The target is large ribosomal subunit protein uL11c.

Target sequence: MGKKVLAVVKLALPAGKATPAPPVGPALGQYGVNLVMFTKEYNAKTADQIGLIIPAQITIYEDKSYSFILKTPPASVLLKRAAQIEKGSNNGTIVASITQEQLQQIALTKLPDLNTKDVKKAMSIISGTAANMGIQIL

Starting nanobody, numbered sequentially along the chain: QLQLVESGGGLVQAGGSMRLSCAASRNTFLYAMGWHRQAPGKQRELVAKIGIKYIRYADSVKGRFTISRDNTKNTVYLQMNSLKVEDTAVYYCAAHELAYDRSYWGQGTQVTVSS

This is the structural model for those sequences.
Amino acid sequence: MGKKVLAVVKLALPAGKATPAPPVGPALGQYGVNLVMFTKEYNAKTADQIGLIIPAQITIYEDKSYSFILKTPPASVLLKRAAQIEKGSNNGTIVASITQEQLQQIALTKLPDLNTKDVKKAMSIISGTAANMGIQIL
Amino acid sequence: QLQLVESGGGLVQAGGSMRLSCAASRNTFLYAMGWHRQAPGKQRELVAKIGIKYIRYADSVKGRFTISRDNTKNTVYLQMNSLKVEDTAVYYCAAHELAYDRSYWGQGTQVTVSS
Repeated sequence: MGKKVLAVVKLALPAGKATPAPPVGPALGQYGVNLVMFTKEYNAKTADQIGLIIPAQITIYEDKSYSFILKTPPASVLLKRAAQIEKGSNNGTIVASITQEQLQQIALTKLPDLNTKDVKKAMSIISGTAANMGIQIL
Repeated sequence: QLQLVESGGGLVQAGGSMRLSCAASRNTFLYAMGWHRQAPGKQRELVAKIGIKYIRYADSVKGRFTISRDNTKNTVYLQMNSLKVEDTAVYYCAAHELAYDRSYWGQGTQVTVSS
């Protein structure tokens, strides 16, 4: 018999710093997944990205084994890093700026997770997120 | 794509100091940056790596080498103090993509430590 998928769980975790505490424990513990092993493997694969939020998509099988893939960081996280801020704006105020080069770098990084293959369309999508956060493009 | 150019290598006496530089062709905010080295007949090994919120050193260089980065100049540095003959190697700058398992490498700079 081949493996059957029991569940697919999506978690946004701090790179290199995941622990068995919530949200990992509640999300994965109900399926009998080895939480210590998962967090160790996740942290090893994300050790170079400490300081970012790296989403994991975990596939859990009936035999209680799992696999997971890493997704690209949220655009808002990458924009805050490029702009060197911890919080964006929600009132229309410009609070930071990034360059066109940084925008393109973020768009290229996000491209696999976007609904387009066009870099210019990806840049437009990221630019919209930036505007909503009060980050202007120079 | 991303280009890395090392400089600052050369000849130095044991006990001396040397500073290596690595200029990147664009902003490195999406990369963990590092230095590796390869002595003749040996495998390339990690020397130091600097990420967003961590710095890692090989045990053989802890306390003697310091990695740093200058966000305004797209440049990464390796300050090497108390140099030993065993530090003789070609030193390579590396950039490790934060979102992908992909790396870019410079062409290397020779460091020779004489006794």

Every structure and binding effect described here is computed, not measured.

Is aspartate in place of the binder's Leu98 favourable or unfavourable for binding?

Prediction: Unfavourable relative to the parent, the best design so far, which here is the starting nanobody. Leu98, in CDR3, rests against target Gln49 and Leu52, and its backbone hydrogen-bonds to Gln49. The variant cannot be placed reliably on the target, so its contacts are unknown. A short, charged side chain is probably a poor substitute for leucine's nonpolar surface.

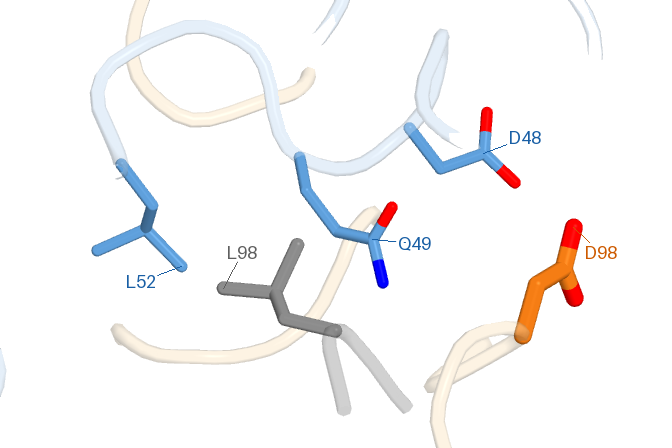
Aspartate (orange) in place of Leu98 (gray), overlaid on the parent's pose, with target Asp48, Gln49 and Leu52 in blue. Only one of the repeated predictions is pictured each time, with dashes for its possible hydrogen bonds; the text goes by what most predictions agree on, which may be fewer bonds.

Should I expect isoleucine in place of the binder's Phe29 to boost binding?

Prediction: No, expect a decline. This CDR1 ring lies against Ala82, Gln102, Gln105 and Ile106 on the target's helices, while its backbone hydrogen-bonds to target Arg81. No trustworthy binding geometry emerges with isoleucine. Both residues are hydrophobic, which suggests that the ring's size and flat shape matter. Phe29 stays.

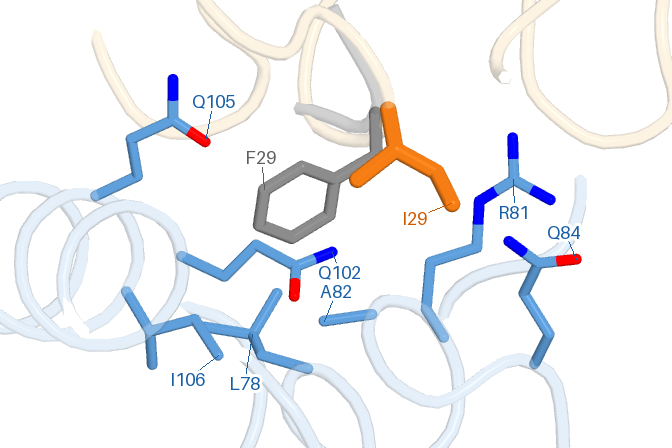
Isoleucine in place of Phe29, with target Arg81, Ala82, Gln102, Gln105 and Ile106.

Could phenylalanine in place of the binder's Tyr100 weaken the interaction?

Prediction: Unlikely; it should stay similar. Tyr100, in CDR3, hydrogen-bonds to the backbone of target Thr109 and leans on target Pro112. Phenylalanine keeps the proline contact but lacks the hydroxyl for that bond. The hydrogen bond from binder Tyr54 to target Asp48 also disappears, so neither bond seems essential. The parent is retained.

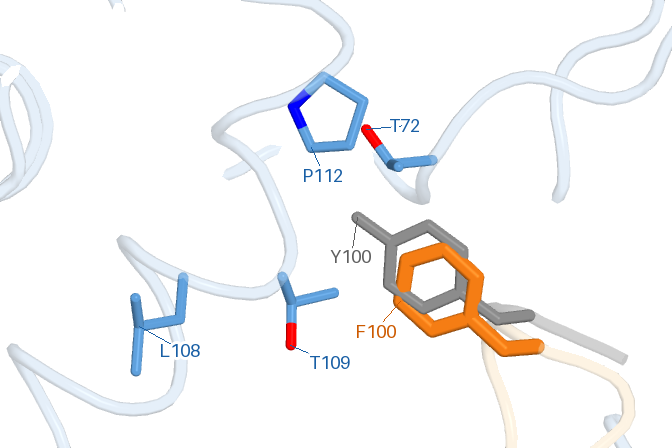
Phenylalanine in place of Tyr100, with target Leu108, Thr109 and Pro112.

I need a binder at least as good as the parent. Does valine in place of its Tyr54 clear that bar?

Prediction: Yes, it roughly matches the parent, without replacing it. Tyr54, in CDR2, covers Ala47, Asp48 and Ile50 in a target loop and hydrogen-bonds to Asp48. The smaller valine reaches only Ile50, implying that the ring's broader coverage brings little net benefit.

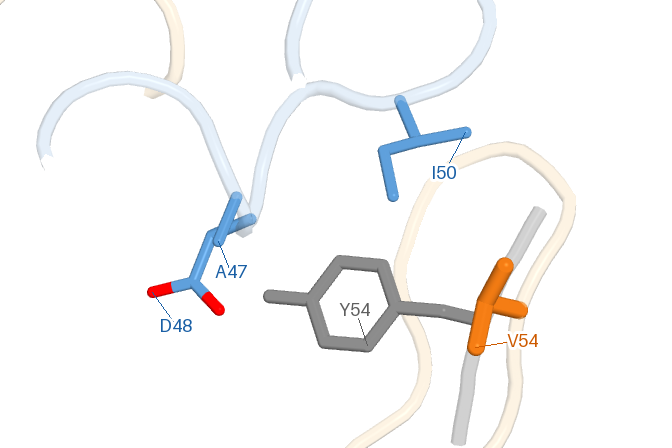
Valine in place of Tyr54, with target Ala47, Asp48 and Ile50.

Is the variant with glutamine in place of Leu30 a stronger binder than the parent?

Prediction: No, weaker. Binder Leu30, in CDR1, sits against Gln105 on a target helix. With glutamine, the modelled complex is too uncertain to interpret. Leucine may provide useful nonpolar cover or help position its neighbour Phe29, roles that a polar amide could fill less well. Leu30 is kept.

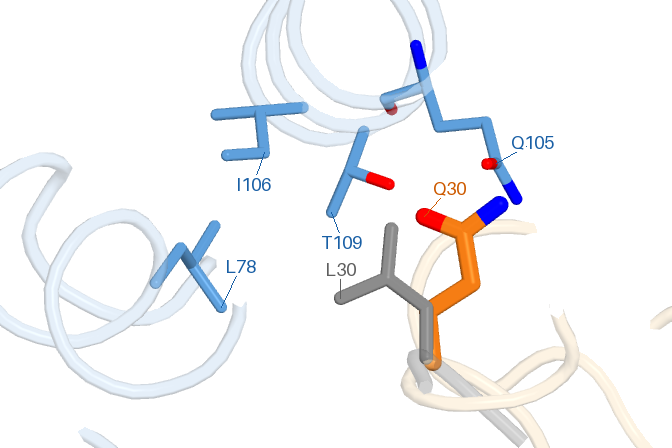
Glutamine in place of Leu30, overlaid on the parent's pose, with target Leu78, Gln105, Ile106 and Thr109.

Gain, loss or no change from tyrosine in place of the binder's Lys53?

Prediction: Loss. Lys53, in CDR2, runs alongside target Ile50 and Gly51 and forms a backbone-to-backbone hydrogen bond with Ile50. The variant has no dependable placement. Tyrosine could in principle make the same backbone bond, so the difficulty may lie in fitting a broad ring where a flexible chain sits. Lysine remains.

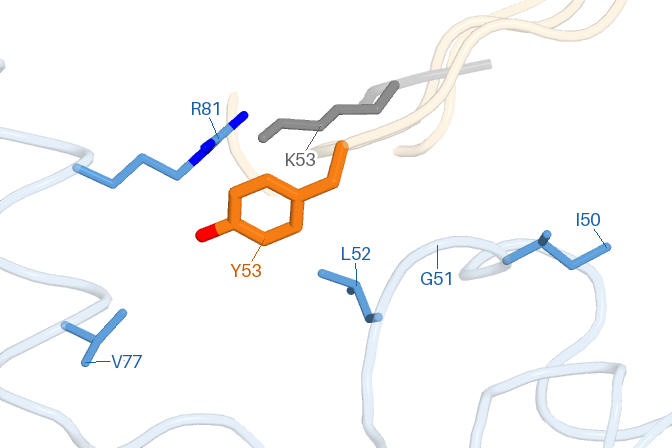
Tyrosine in place of Lys53, with target Ile50, Gly51, Leu52 and Arg81.

Is valine in place of the binder's Ile52 favourable or unfavourable for binding?

Prediction: Neither; it looks neutral. Ile52, in CDR2, nestles against target Gly51, Leu52 and Arg81, and valine preserves these contacts. Elsewhere, binder Tyr100 comes to touch target Thr72. A slightly smaller branched, nonpolar side chain appears to do the same job, and the parent is unchanged.

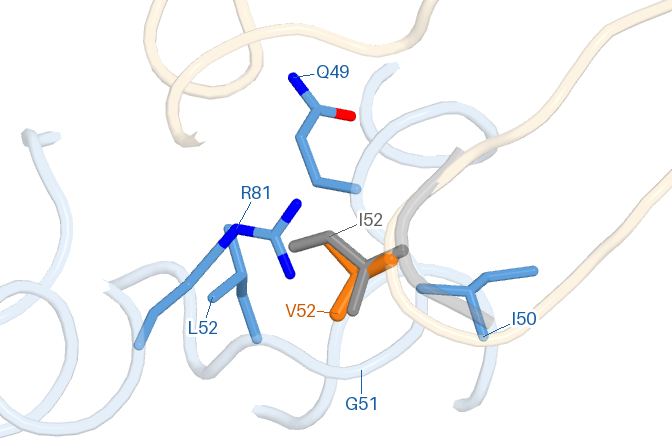
Valine in place of Ile52, with target Gly51, Leu52 and Arg81.

Should I expect glutamine in place of the binder's Tyr100 to boost binding?

Prediction: Yes, a boost is likely, and this variant becomes the parent. Glutamine gives up tyrosine's hydrogen bond and only grazes target Leu108, Thr109 and Pro112. Meanwhile, binder Tyr54 shifts its hydrogen bond to the backbone of target Asp48, and binder Arg56 gains one to the backbone of target Ala47.

The local contacts do not explain the gain. Since phenylalanine here is neutral, removing the ring itself may let the binder settle differently.

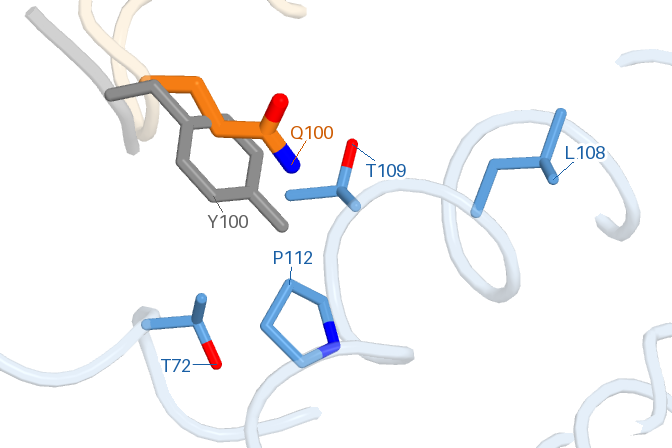
Glutamine in place of Tyr100, with target Leu108, Thr109 and Pro112.

Could aspartate in place of the binder's Ile52 weaken the interaction?

Prediction: Yes, it likely does. Aspartate forms a salt bridge with target Arg81 but loses isoleucine's contacts with target Gly51 and Leu52. Also lost are binder Arg26's salt bridge to target Glu101 and binder Arg56's hydrogen bond to target Ala47. Given that valine is tolerated, nonpolar contact seems worth more here than a charge pair. Ile52 stays.

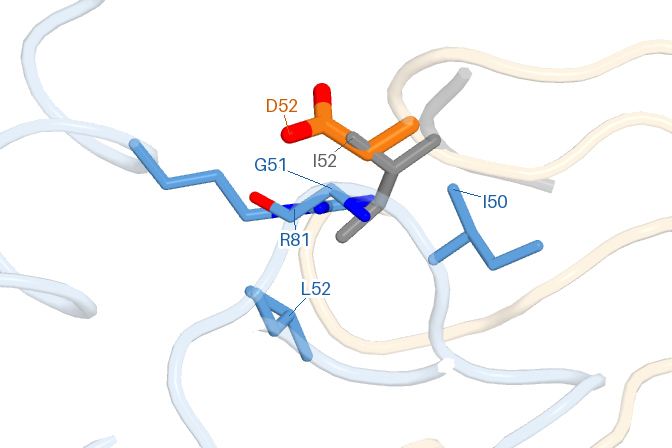
Aspartate in place of Ile52, with target Gly51, Leu52 and Arg81.

I need to at least match the parent. Does phenylalanine in place of the binder's Ala99 clear that bar?

Prediction: Yes, and surpasses it. Ala99, in CDR3, touches only target Pro73, whereas the ring also reaches target Gln49, Leu52, Thr72, Leu78 and Thr109. It probably fills a largely nonpolar hollow that alanine leaves open.

Other contacts shift too. Binder Asn27 meets target Gln102, binder Ala32 meets target Asp48, and binder Ile52 trades target Gly51 for Gln49. Binder Tyr54 and Arg56 lose their hydrogen bonds to the target backbone. Phe99 joins Gln100 in the new parent.

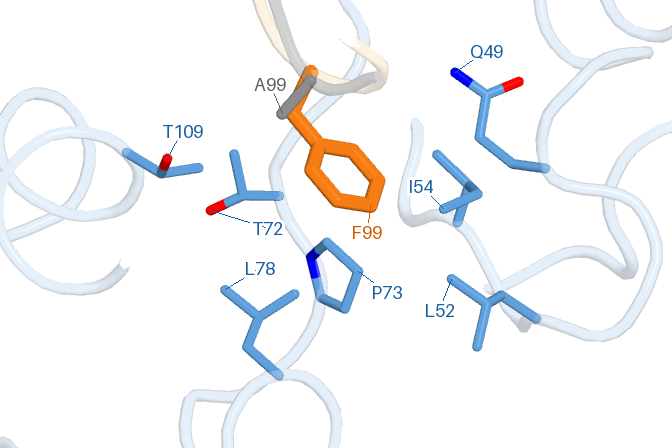
Phenylalanine in place of Ala99, with target Gln49, Leu52, Thr72, Pro73, Leu78 and Thr109.

Is the variant with glutamine in place of Arg26 a stronger binder than the parent?

Prediction: No, about equivalent. Binder Arg26, in CDR1, forms a salt bridge with target Glu101, while glutamine hydrogen-bonds to target Gln105 instead. One polar contact may offset the other, or both may contribute little. Arginine is retained.

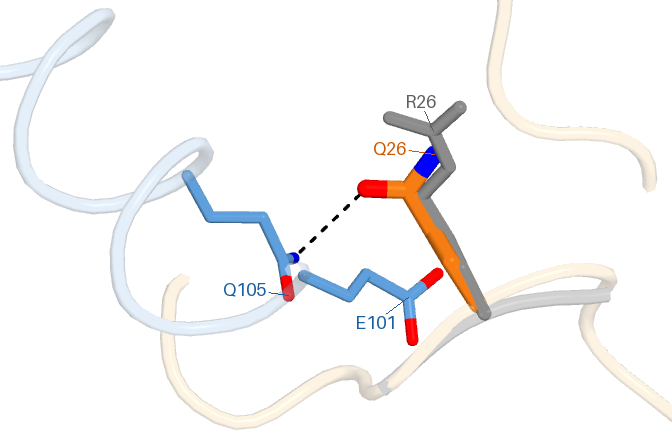
Glutamine in place of Arg26, with target Glu101 and Gln105.

Gain, loss or no change from glutamine in place of the binder's Phe99?

Prediction: Loss. Glutamine still touches target Pro73 and Thr109, but no longer Gln49, Leu52, Thr72 or Leu78. Among other shifts, binder Ala32 and Leu98 lose contact with target Asp48, which gains a salt bridge to binder Arg56. A flexible amide presumably fills the hollow less well than the ring, so the parent keeps Phe99.

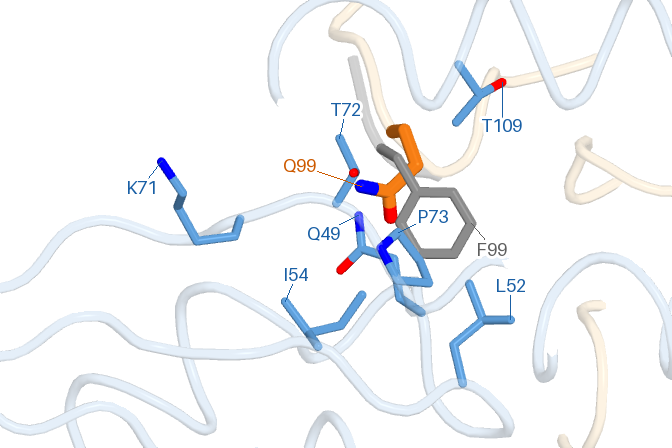
Glutamine in place of Phe99, with target Gln49, Leu52, Thr72, Pro73 and Thr109.

Is serine in place of the binder's Tyr54 favourable or unfavourable for binding?

Prediction: Favourable, and the substitution is carried forward. In the current parent, Tyr54 merely leans on target Ile50. Serine exchanges that contact for a hydrogen bond to the backbone of target Ala47. Valine's neutral result, although from an earlier parent, suggests that the benefit comes from a hydroxyl on a short side chain more than from small size alone.

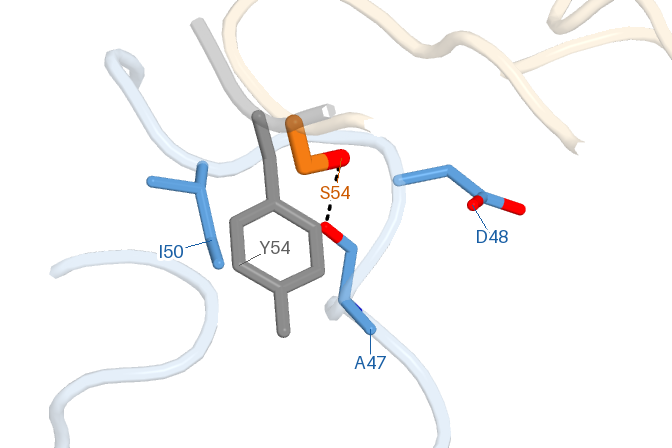
Serine in place of Tyr54, with target Ala47, Asp48 and Ile50.

Should I expect tyrosine in place of the binder's Phe99 to boost binding?

Prediction: No, expect a steep decline. Tyrosine keeps the contacts with target Thr72, Pro73, Leu78 and Thr109, and exchanges Leu52 for Gln49. A potentially repulsive approach between binder Arg69 and target Arg81 even disappears. These changes do not account for so large a drop. The added hydroxyl may crowd the hollow or be buried without a hydrogen-bond partner. Phe99 remains.

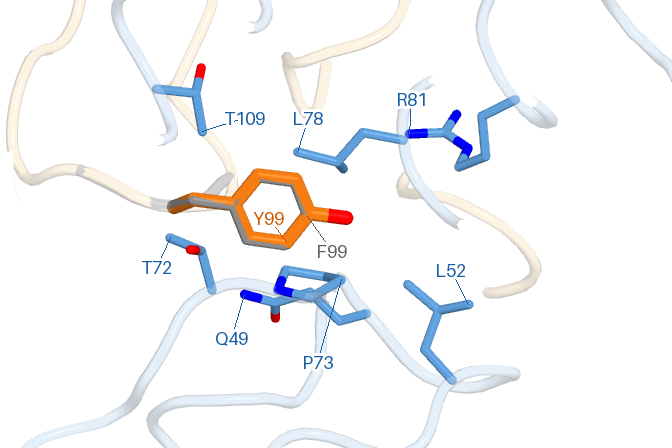
Tyrosine in place of Phe99, with target Gln49, Leu52, Pro73, Leu78 and Thr109.

Could glutamate in place of the binder's Arg26 weaken the interaction?

Prediction: Unlikely; it should stay similar. In this parent, Arg26 touches target Glu101 without a salt bridge, and glutamate puts a like charge near that acid. Positive, neutral and negative side chains all fare about equally here, perhaps because water screens the position. The parent stays as it is.

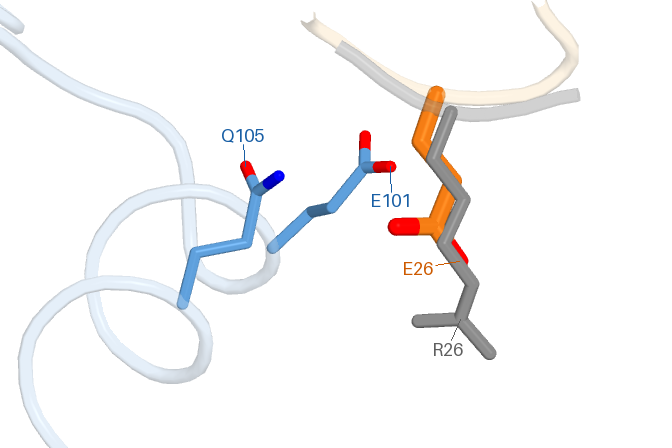
Glutamate in place of Arg26, with target Glu101 and Gln105.

I need a binder no worse than the parent. Does histidine in place of its Gly51 clear that bar?

Prediction: No, it falls far short. The binder's Gly51, in CDR2, scarcely reaches target Asp48, whereas histidine presses against that residue and hydrogen-bonds to it. In exchange, binder Ala32 and Lys49 lose their close fit with Asp48, and binder Ile52 loses its backbone-to-backbone hydrogen bond to it. The added bulk likely props the target loop away, so glycine is kept.

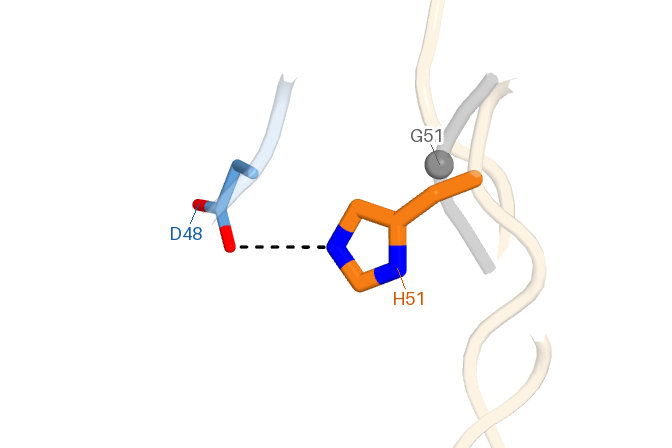
Histidine in place of the binder's Gly51, with target Asp48.

The best design overall carries serine in place of Tyr54, phenylalanine in place of Ala99 and glutamine in place of Tyr100. It is predicted to bind far better than the starting nanobody, with moderate confidence in the modelled interface.

Final sequence: QLQLVESGGGLVQAGGSMRLSCAASRNTFLYAMGWHRQAPGKQRELVAKIGIKSIRYADSVKGRFTISRDNTKNTVYLQMNSLKVEDTAVYYCAAHELFQDRSYWGQGTQVTVSS

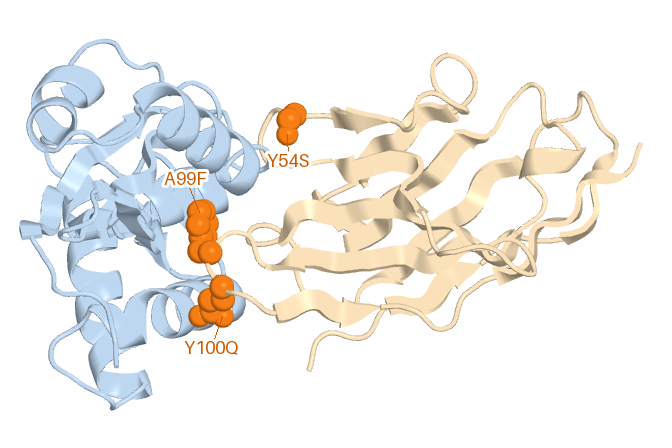
The final complex, with the target pale blue, the binder pale orange and its substituted side chains Ser54, Phe99 and Gln100 as orange spheres.

Against this target, the predictions favour an interface carried by phenylalanines at binder positions 29 and 99. Phe29 lies on the target helices around Ala82 and Ile106, and Phe99 fits among target Leu52, Thr72, Pro73, Leu78 and Thr109. Nonpolar support comes from binder Leu30 and Leu98, with isoleucine or valine at 52.

Along the target loop around Asp48, the predictions favour a close approach, with binder Gly51 leaving room, Lys49 forming a salt bridge, Lys53 lying alongside and Ser54 hydrogen-bonding to the backbone. Glutamine is preferred to the aromatic residues tried at binder position 100, while charge at 26 matters little.

The substitutions to avoid, as modelled, are aspartate at binder position 52 or 98, glutamine at 30 or 99, isoleucine at 29, tyrosine at 53 and, above all, tyrosine at 99 or histidine at 51. A new salt bridge or hydrogen bond is not expected to help here when it costs the close fit around it.